# Reading a nanobody interface with a DUF2187 protein

A phenylalanine set in a loop, directly after two aspartates, is the most distinctive residue of this site on a DUF2187 family protein from Lactobacillales. The binder is a nanobody of 113 residues.

Target sequence, possibly one domain of the protein: MKIEFITQTPFGTIISLDDFAPDSKVIGAYITVDGKTLHQIKGIAVELRTEILVNKTDKLIEGQEVKFLQVA

Starting nanobody: DVQLVESGGGLVQPGGSLRLSCAASESSFTRYTTAWYRQGPGEQRELVAVILSTGNIRYADSVKGRFTISRDNAKNMVYLLMSNLRPEDTAVYYCNRSTFGPWGQGTQVTVSS

Predicted starting complex, target first:
């Protein structure tokens, strides 16, 4: 799945995806766009599971392919 | 940042039909996921239908088989066709692409005899 757009907020960066996040628990799990850098999922939109929250300092851009990683 | 504008609401009898429209000034907004929500008096806003950028569609159980979401990329529009309307469908309807972005004023749908 890919990043559609990114919204900056005072409490973090919202990543809007082109598909639903996995049905499993994702808060505290990670995403990666390059297989090397891990970005922790800090939140998910409850009503529409296509929006996830990451840190403001995470460097992600539109169109990047996203892989979900399980909670360690 | 994209402001979406809802239109097409009105007063309709039970069993009637309406088509709601969702528009934006930003070209190609229909390439993104768009969702319709509704909020009845004193209720929390609830998801009604979503069309993903991939074209995949999902409906709330309460409207499945009666409502149809669609998009027209050439016109830069997303629609919600509502058929067989019931009094419990009475609400302000909103379209949005992000629950964290700005919400429009919505469009009122009233289903009453």

All structures and outcomes here come from computer prediction, not laboratory measurement. Numbering runs sequentially along each chain rather than following an antibody scheme. Every substitution is in the nanobody, and each variant is made from and compared with the working design, the best so far.

## The aromatic contacts and target Glu4

What does Phe100Tyr do in CDR3?

Result: It is predicted to be neutral and is not kept. Phe100 lies against target Phe11, Ile14, Ala45 and Glu51, and tyrosine retains all but Ala45. The added hydroxyl finds no hydrogen-bond partner.

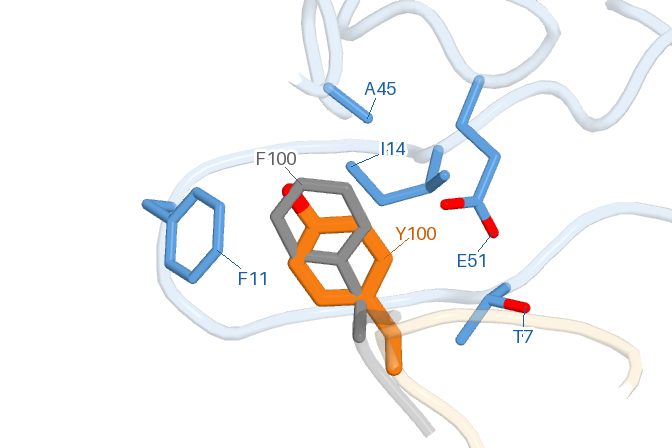
Phe100Tyr near target Phe11, Ile14 and Glu51, with the old side chain gray, the new one orange and target residues blue. These views use one predicted model apiece and draw its polar contacts as dashes; a bond that most other predictions lack is treated as absent in the text.

How does Thr33Ala in CDR1 fare?

Result: The variant is predicted to bind worse and is dropped. Thr33 hydrogen-bonds to target Glu4 through both backbone and side chain. Alanine lacks the hydroxyl, and no reliable binding arrangement emerges, suggesting that threonine helps position the nanobody.

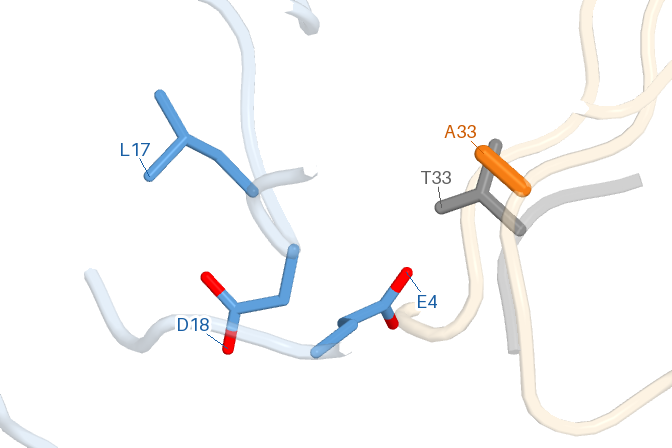
Thr33Ala beside target Glu4, Leu17 and Asp18.

What follows from Arg58Phe in CDR2?

Result: The score is essentially unchanged, so arginine stays. Arg58 rests on target Phe20, whereas phenylalanine meets target Phe11 with the nanobody docked differently. The tie therefore does not show that the two residues do the same job.

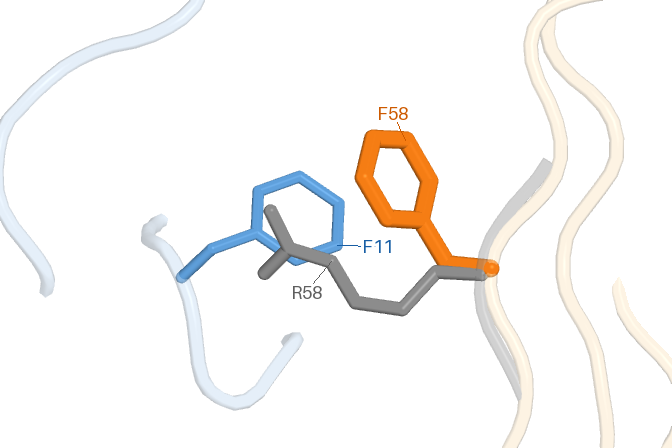
Arg58Phe near target Phe11, with the old binder laid onto the new pose.

What is the effect of Ser53Gly in CDR2?

Result: It is computed to be favorable and enters the working design. Serine's hydrogen bond to target Glu4 disappears, and glycine only grazes target Glu4 and Asp18. However, binder Thr33 gains a hydrogen bond to the backbone of target Leu17, and binder Thr54 forms a backbone-to-backbone bond with target Asp18. Removing the side chain probably lets CDR2 settle against the target's main chain.

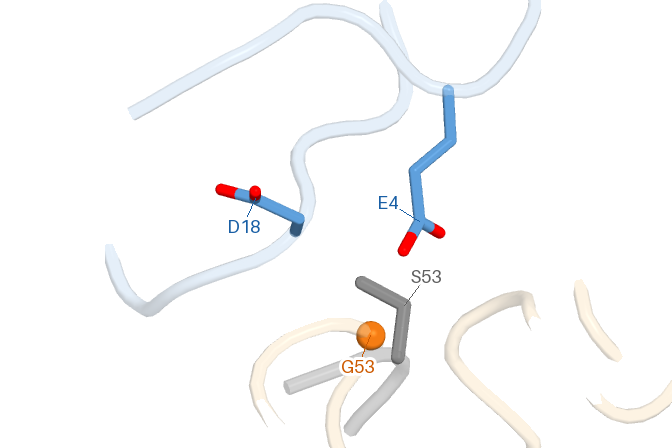
Ser53Gly with target Glu4 and Asp18.

## CDR3 beside target Phe5

How does Arg97Gln compare?

Result: The variant is superior by the score, and Gln97 is carried forward. Both the charged arginine and the shorter, neutral glutamine lie against target Phe5, so the contacts leave the gain unexplained.

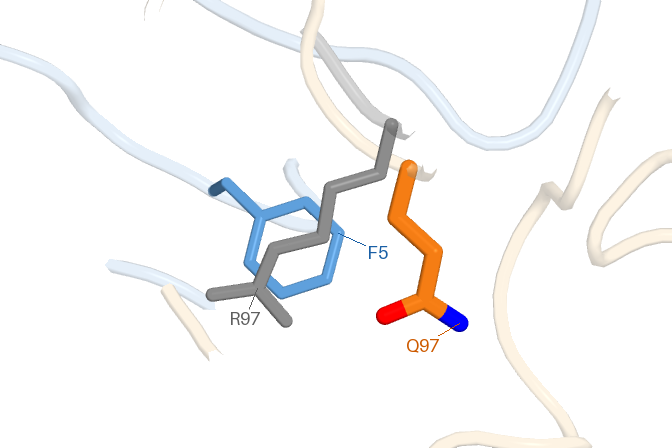
Arg97Gln next to target Phe5.

What happens with Ser98Arg, one position along?

Result: It is predicted to be strongly beneficial and joins the working design. Serine hydrogen-bonds to target Glu51; arginine instead lies against target Phe5 and hydrogen-bonds to target Thr7. Its long, flexible chain may suit the aromatic surface, and its positive charge may complement this acidic site, although no salt bridge appears.

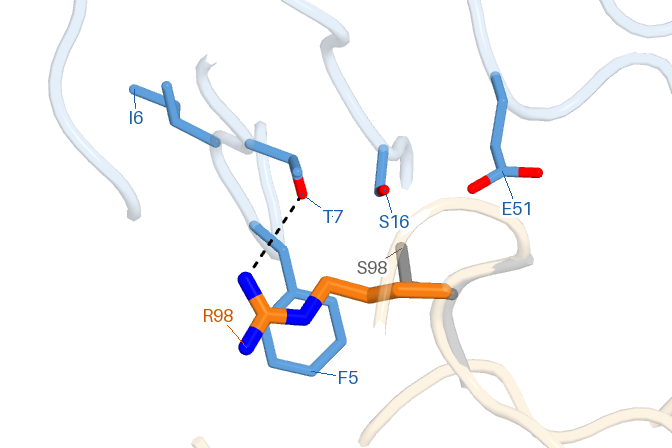
Ser98Arg among target Phe5, Thr7, Ser16 and Glu51.

## CDR2 and the target's Asp18–Phe20 loop

What does Gly53Ser do in this background?

Result: Predicted binding is much worse, and glycine stays. Serine recovers its hydrogen bond to target Glu4, and binder Val50 meets target Phe20. But binder positions 53 and 54 lose their backbone bonds to target Asp18, Thr54 stops resting on that residue, and binder Thr33 loses its bond to target Leu17. The main-chain network appears to be worth more than serine's own bond.

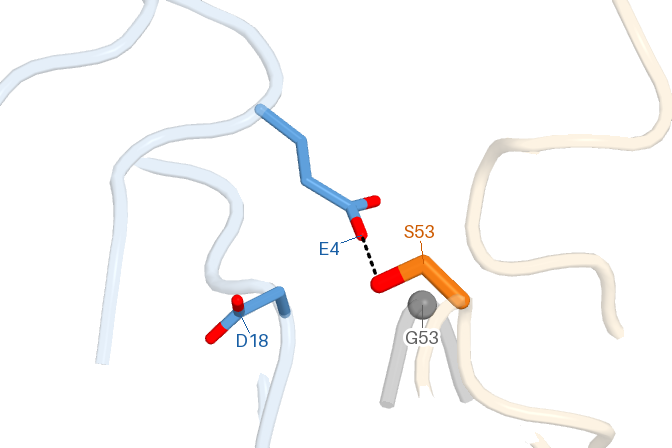
Gly53Ser with target Glu4 and Asp18.

How does Ala35Ile + Leu52Met, in CDR1 and CDR2, perform?

Result: The pair is computed to be highly unfavorable and is discarded. Ala35 only brushes target Leu48, while isoleucine presses on target Thr50. Methionine keeps leucine's contacts with target Asp19 and Phe20 and adds Asp18 and Thr50. Binder Val50 and Thr54 also gain contacts, while binder Thr99 no longer lies against target Glu51. Crowding near target Thr50 is a possible cause, but neither substitution can be blamed separately.

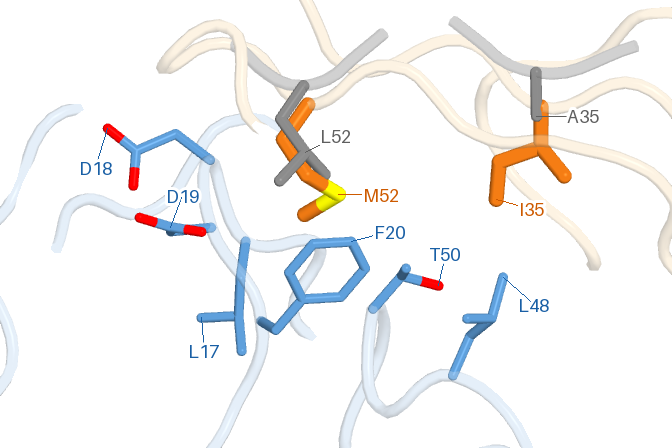
Ala35Ile + Leu52Met near target Asp18, Asp19, Phe20, Leu48 and Thr50.

What comes of Arg58Tyr in CDR2?

Result: This variant is inferior by the score and is set aside. Both side chains rest on target Phe20, so the contacts offer no clear reason. Lost charge alone is an incomplete explanation, since phenylalanine tied earlier, albeit in another background and orientation.

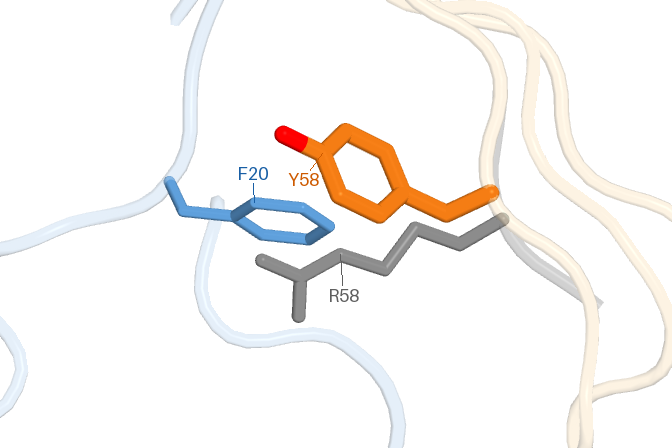
Arg58Tyr against target Phe20.

What is the outcome of Thr33Trp + Gly53Tyr, in CDR1 and CDR2?

Result: The combination is predicted to be severely deleterious and is not adopted. Thr33 bonds to target Glu4 and Leu17, and Gly53 to the backbone of target Asp18; with the two aromatics, the nanobody cannot be placed with confidence. Large rings plausibly obstruct this close approach, though their individual effects are unresolved.

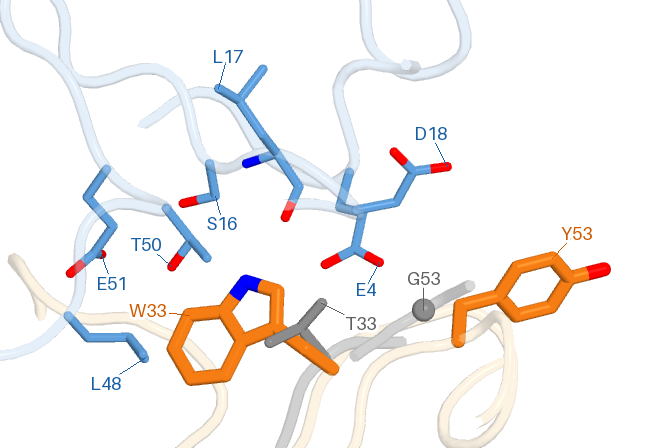
Thr33Trp + Gly53Tyr laid onto the earlier design's pose, near target Glu4, Leu17, Asp18 and Thr50.

How does Leu52Ala + Phe100Tyr, in CDR2 and CDR3, turn out?

Result: The variant is predicted to bind better, and both substitutions are retained. Alanine keeps leucine's contact with target Phe20 but gives up Asp19. Phe100 by now rests only on target Ile14, whereas tyrosine also covers target Thr7, Thr9, Pro10 and Phe11.

Elsewhere, binder Thr33 meets target Thr50, binder Val50 meets target Phe20, and binder Thr54 gains a bond to the backbone of target Asp18; binder Gln97 leaves target Phe5. A smaller residue at 52 may allow a closer fit. Still, it is never tested alone, and the earlier neutral Phe100Tyr has a different background, so the credit remains shared.

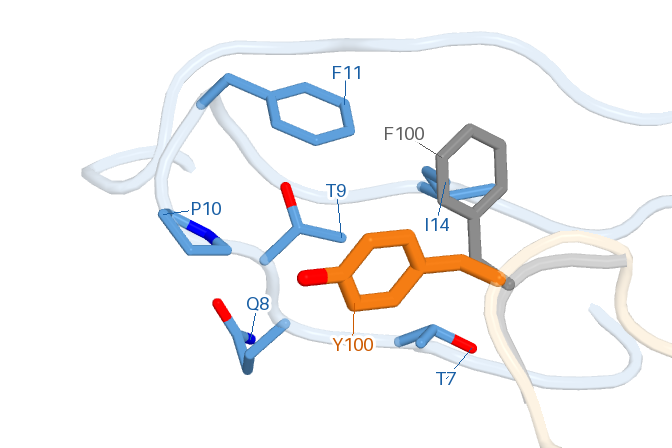
Phe100Tyr beside target Thr7, Thr9, Pro10, Phe11 and Ile14.

## The target's strands and neighboring loops

What does Arg98Ser do to CDR3?

Result: It is computed to be very unfavorable, so Arg98 remains. Arginine lies against target Phe5, while serine makes only glancing contact with target Thr7, Ser16 and Glu51. It seems to lack the reach, and perhaps the charge, that this position prefers.

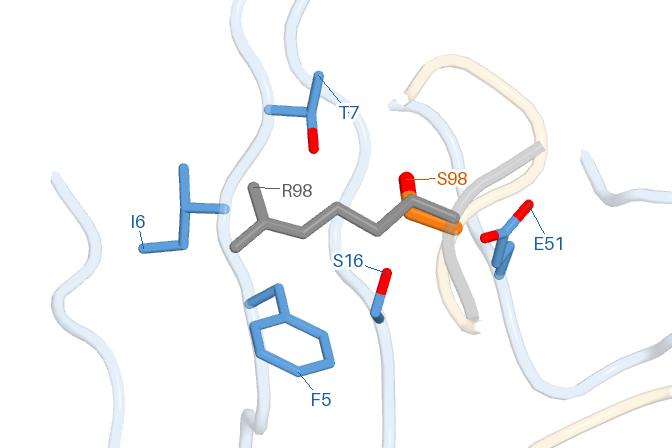
Arg98Ser among target Phe5, Thr7, Ser16 and Glu51.

What is the effect of Tyr32Arg + Asn56Lys, in CDR1 and CDR2?

Result: Together they are predicted to be neutral, and neither is kept. Arg32 preserves tyrosine's contacts with target Glu4 and Phe5, adding a bond to the Glu4 backbone and a salt bridge with target Glu62. Lys56 stays on target Phe20 and replaces asparagine's hydrogen bond to target Asp19 with a salt bridge.

Binder Phe29, Gln97 and Arg98 gain contacts, but binder Thr54 loses its bond to target Asp19 and binder Tyr100 leaves target Pro10. These shifts may cancel, and surface salt bridges often add little because water competes for the charges.

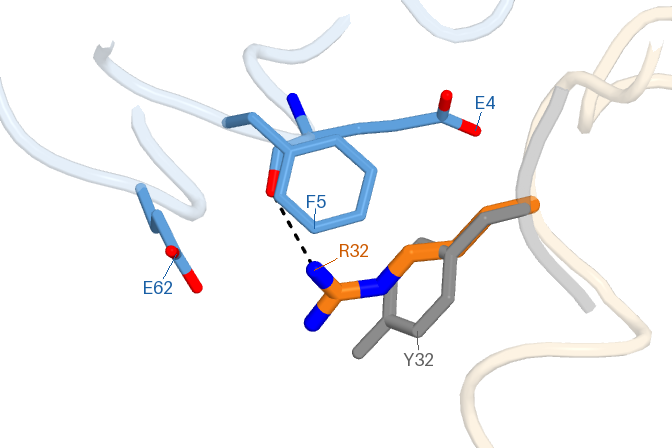
Tyr32Arg near target Glu4, Phe5 and Glu62.

How does Thr54Ser in CDR2 compare?

Result: The score barely moves, and threonine is retained. Serine preserves the hydrogen bonds to target Asp19 and the Asp18 backbone, losing only the packing against Asp18. The shared hydroxyl and backbone seem to matter more than threonine's methyl group.

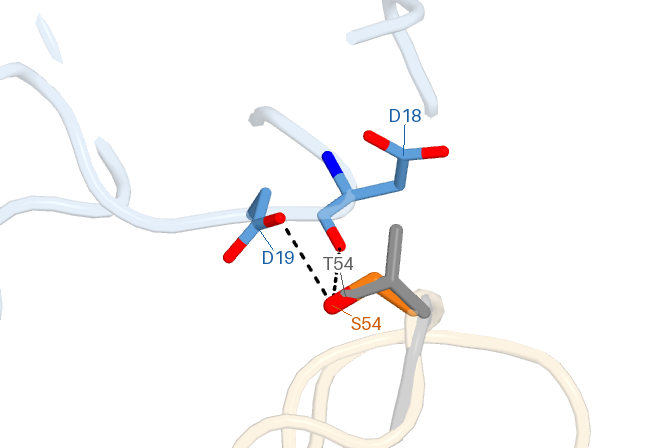
Thr54Ser with target Asp18 and Asp19.

What follows from Tyr100Leu in CDR3?

Result: Predicted binding is about the same, so tyrosine stays. Leucine keeps target Ile14 but gives up Thr7, Thr9, Pro10 and Phe11, while binder Asn56 gains contact with target Asp19. Tyrosine's broad coverage appears dispensable; Ile14 is the contact common to every residue tried here.

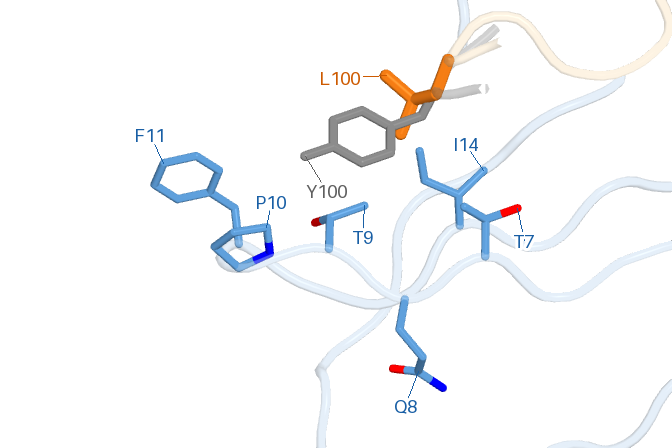
Tyr100Leu near target Thr7, Thr9, Pro10, Phe11 and Ile14.

How does Arg98Trp in CDR3 fare?

Result: The variant is far inferior by the score and is dropped. Tryptophan rests on target Phe5, as arginine does, and hydrogen-bonds to target Thr7, while binder Tyr100 loses target Thr9 and Pro10. These contacts explain little, since Tyr100Leu loses the same ones without penalty. Arginine's charge combined with its flexible reach is a better guess, as serine and tryptophan both lack these features.

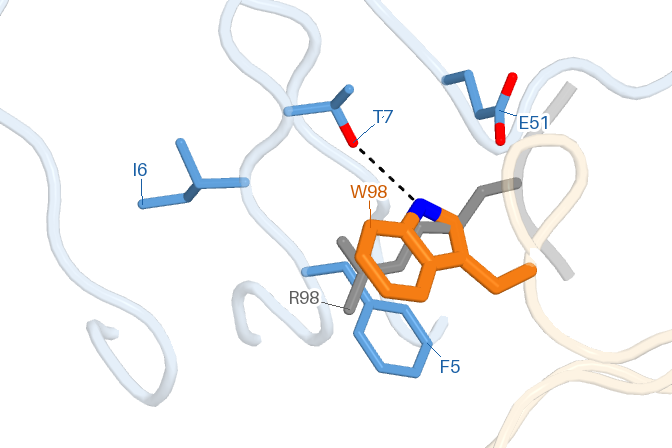
Arg98Trp among target Phe5, Thr7 and Glu51.

What happens with Arg31Lys + Gly53Pro, in CDR1 and CDR2?

Result: The pair is predicted to bind far worse and is not kept. Arginine and lysine at 31 both just skim target Glu4. Proline touches target Asp18 but loses glycine's backbone bond to it, while binder Asn56 gains contact with target Asp19. Proline is rigid and has no backbone NH, making it the likelier cause, though no variant isolates it.

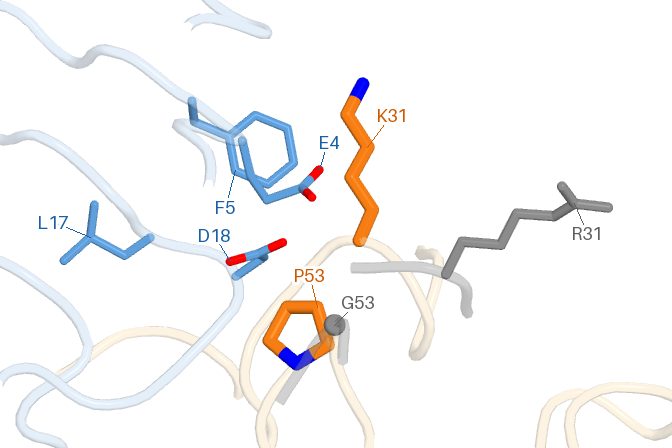
Arg31Lys + Gly53Pro near target Glu4, Phe5, Leu17 and Asp18.

## The interface as a whole

The best design carries Leu52Ala + Ser53Gly + Arg97Gln + Ser98Arg + Phe100Tyr. It is predicted to bind far better than the starting nanobody, with a confidently modelled interface.

Final sequence: DVQLVESGGGLVQPGGSLRLSCAASESSFTRYTTAWYRQGPGEQRELVAVIAGTGNIRYADSVKGRFTISRDNAKNMVYLLMSNLRPEDTAVYYCNQRTYGPWGQGTQVTVSS

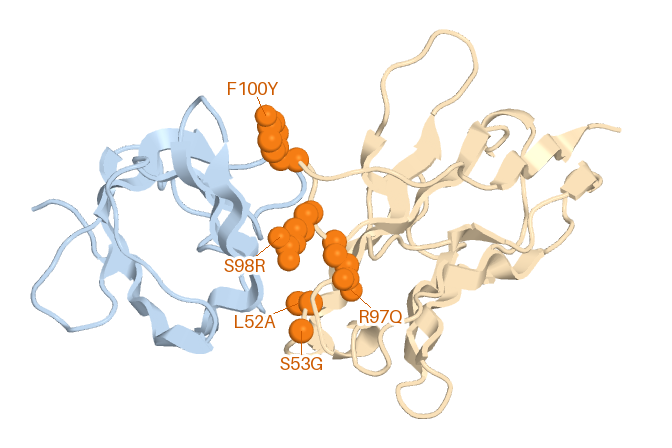
The final complex, with the target pale blue, the binder pale orange and side chains that differ from the start as orange spheres.

The predictions favor a close, hydrogen-bonded fit along target Glu4 and Leu17–Asp19. In the binder, that means threonine at 33, glycine at 53 and a small hydroxyl side chain at 54. Target Phe20 is surrounded by binder Val50, Ala52, Asn56 and Arg58, the last also forming a salt bridge with target Asp23. Binder Leu47 and Val50 cover target Leu48.

In CDR3, the predictions favor arginine at 98 against target Phe5, with glutamine preferred to arginine at 97. Binder Thr99 bonds to target Glu51, though it is never varied. Position 100 accepts an aromatic or leucine against target Ile14.

They disfavor alanine at 33, serine at 53, tyrosine at 58, and serine or tryptophan at 98. The paired substitutions also caution against bulk at 33 and 53 or at 35 and 52, and against proline at 53. Extra contacts and salt bridges do not by themselves improve predicted binding; this target appears to want room for the backbones to meet, with a long, positive side chain beside its Phe5.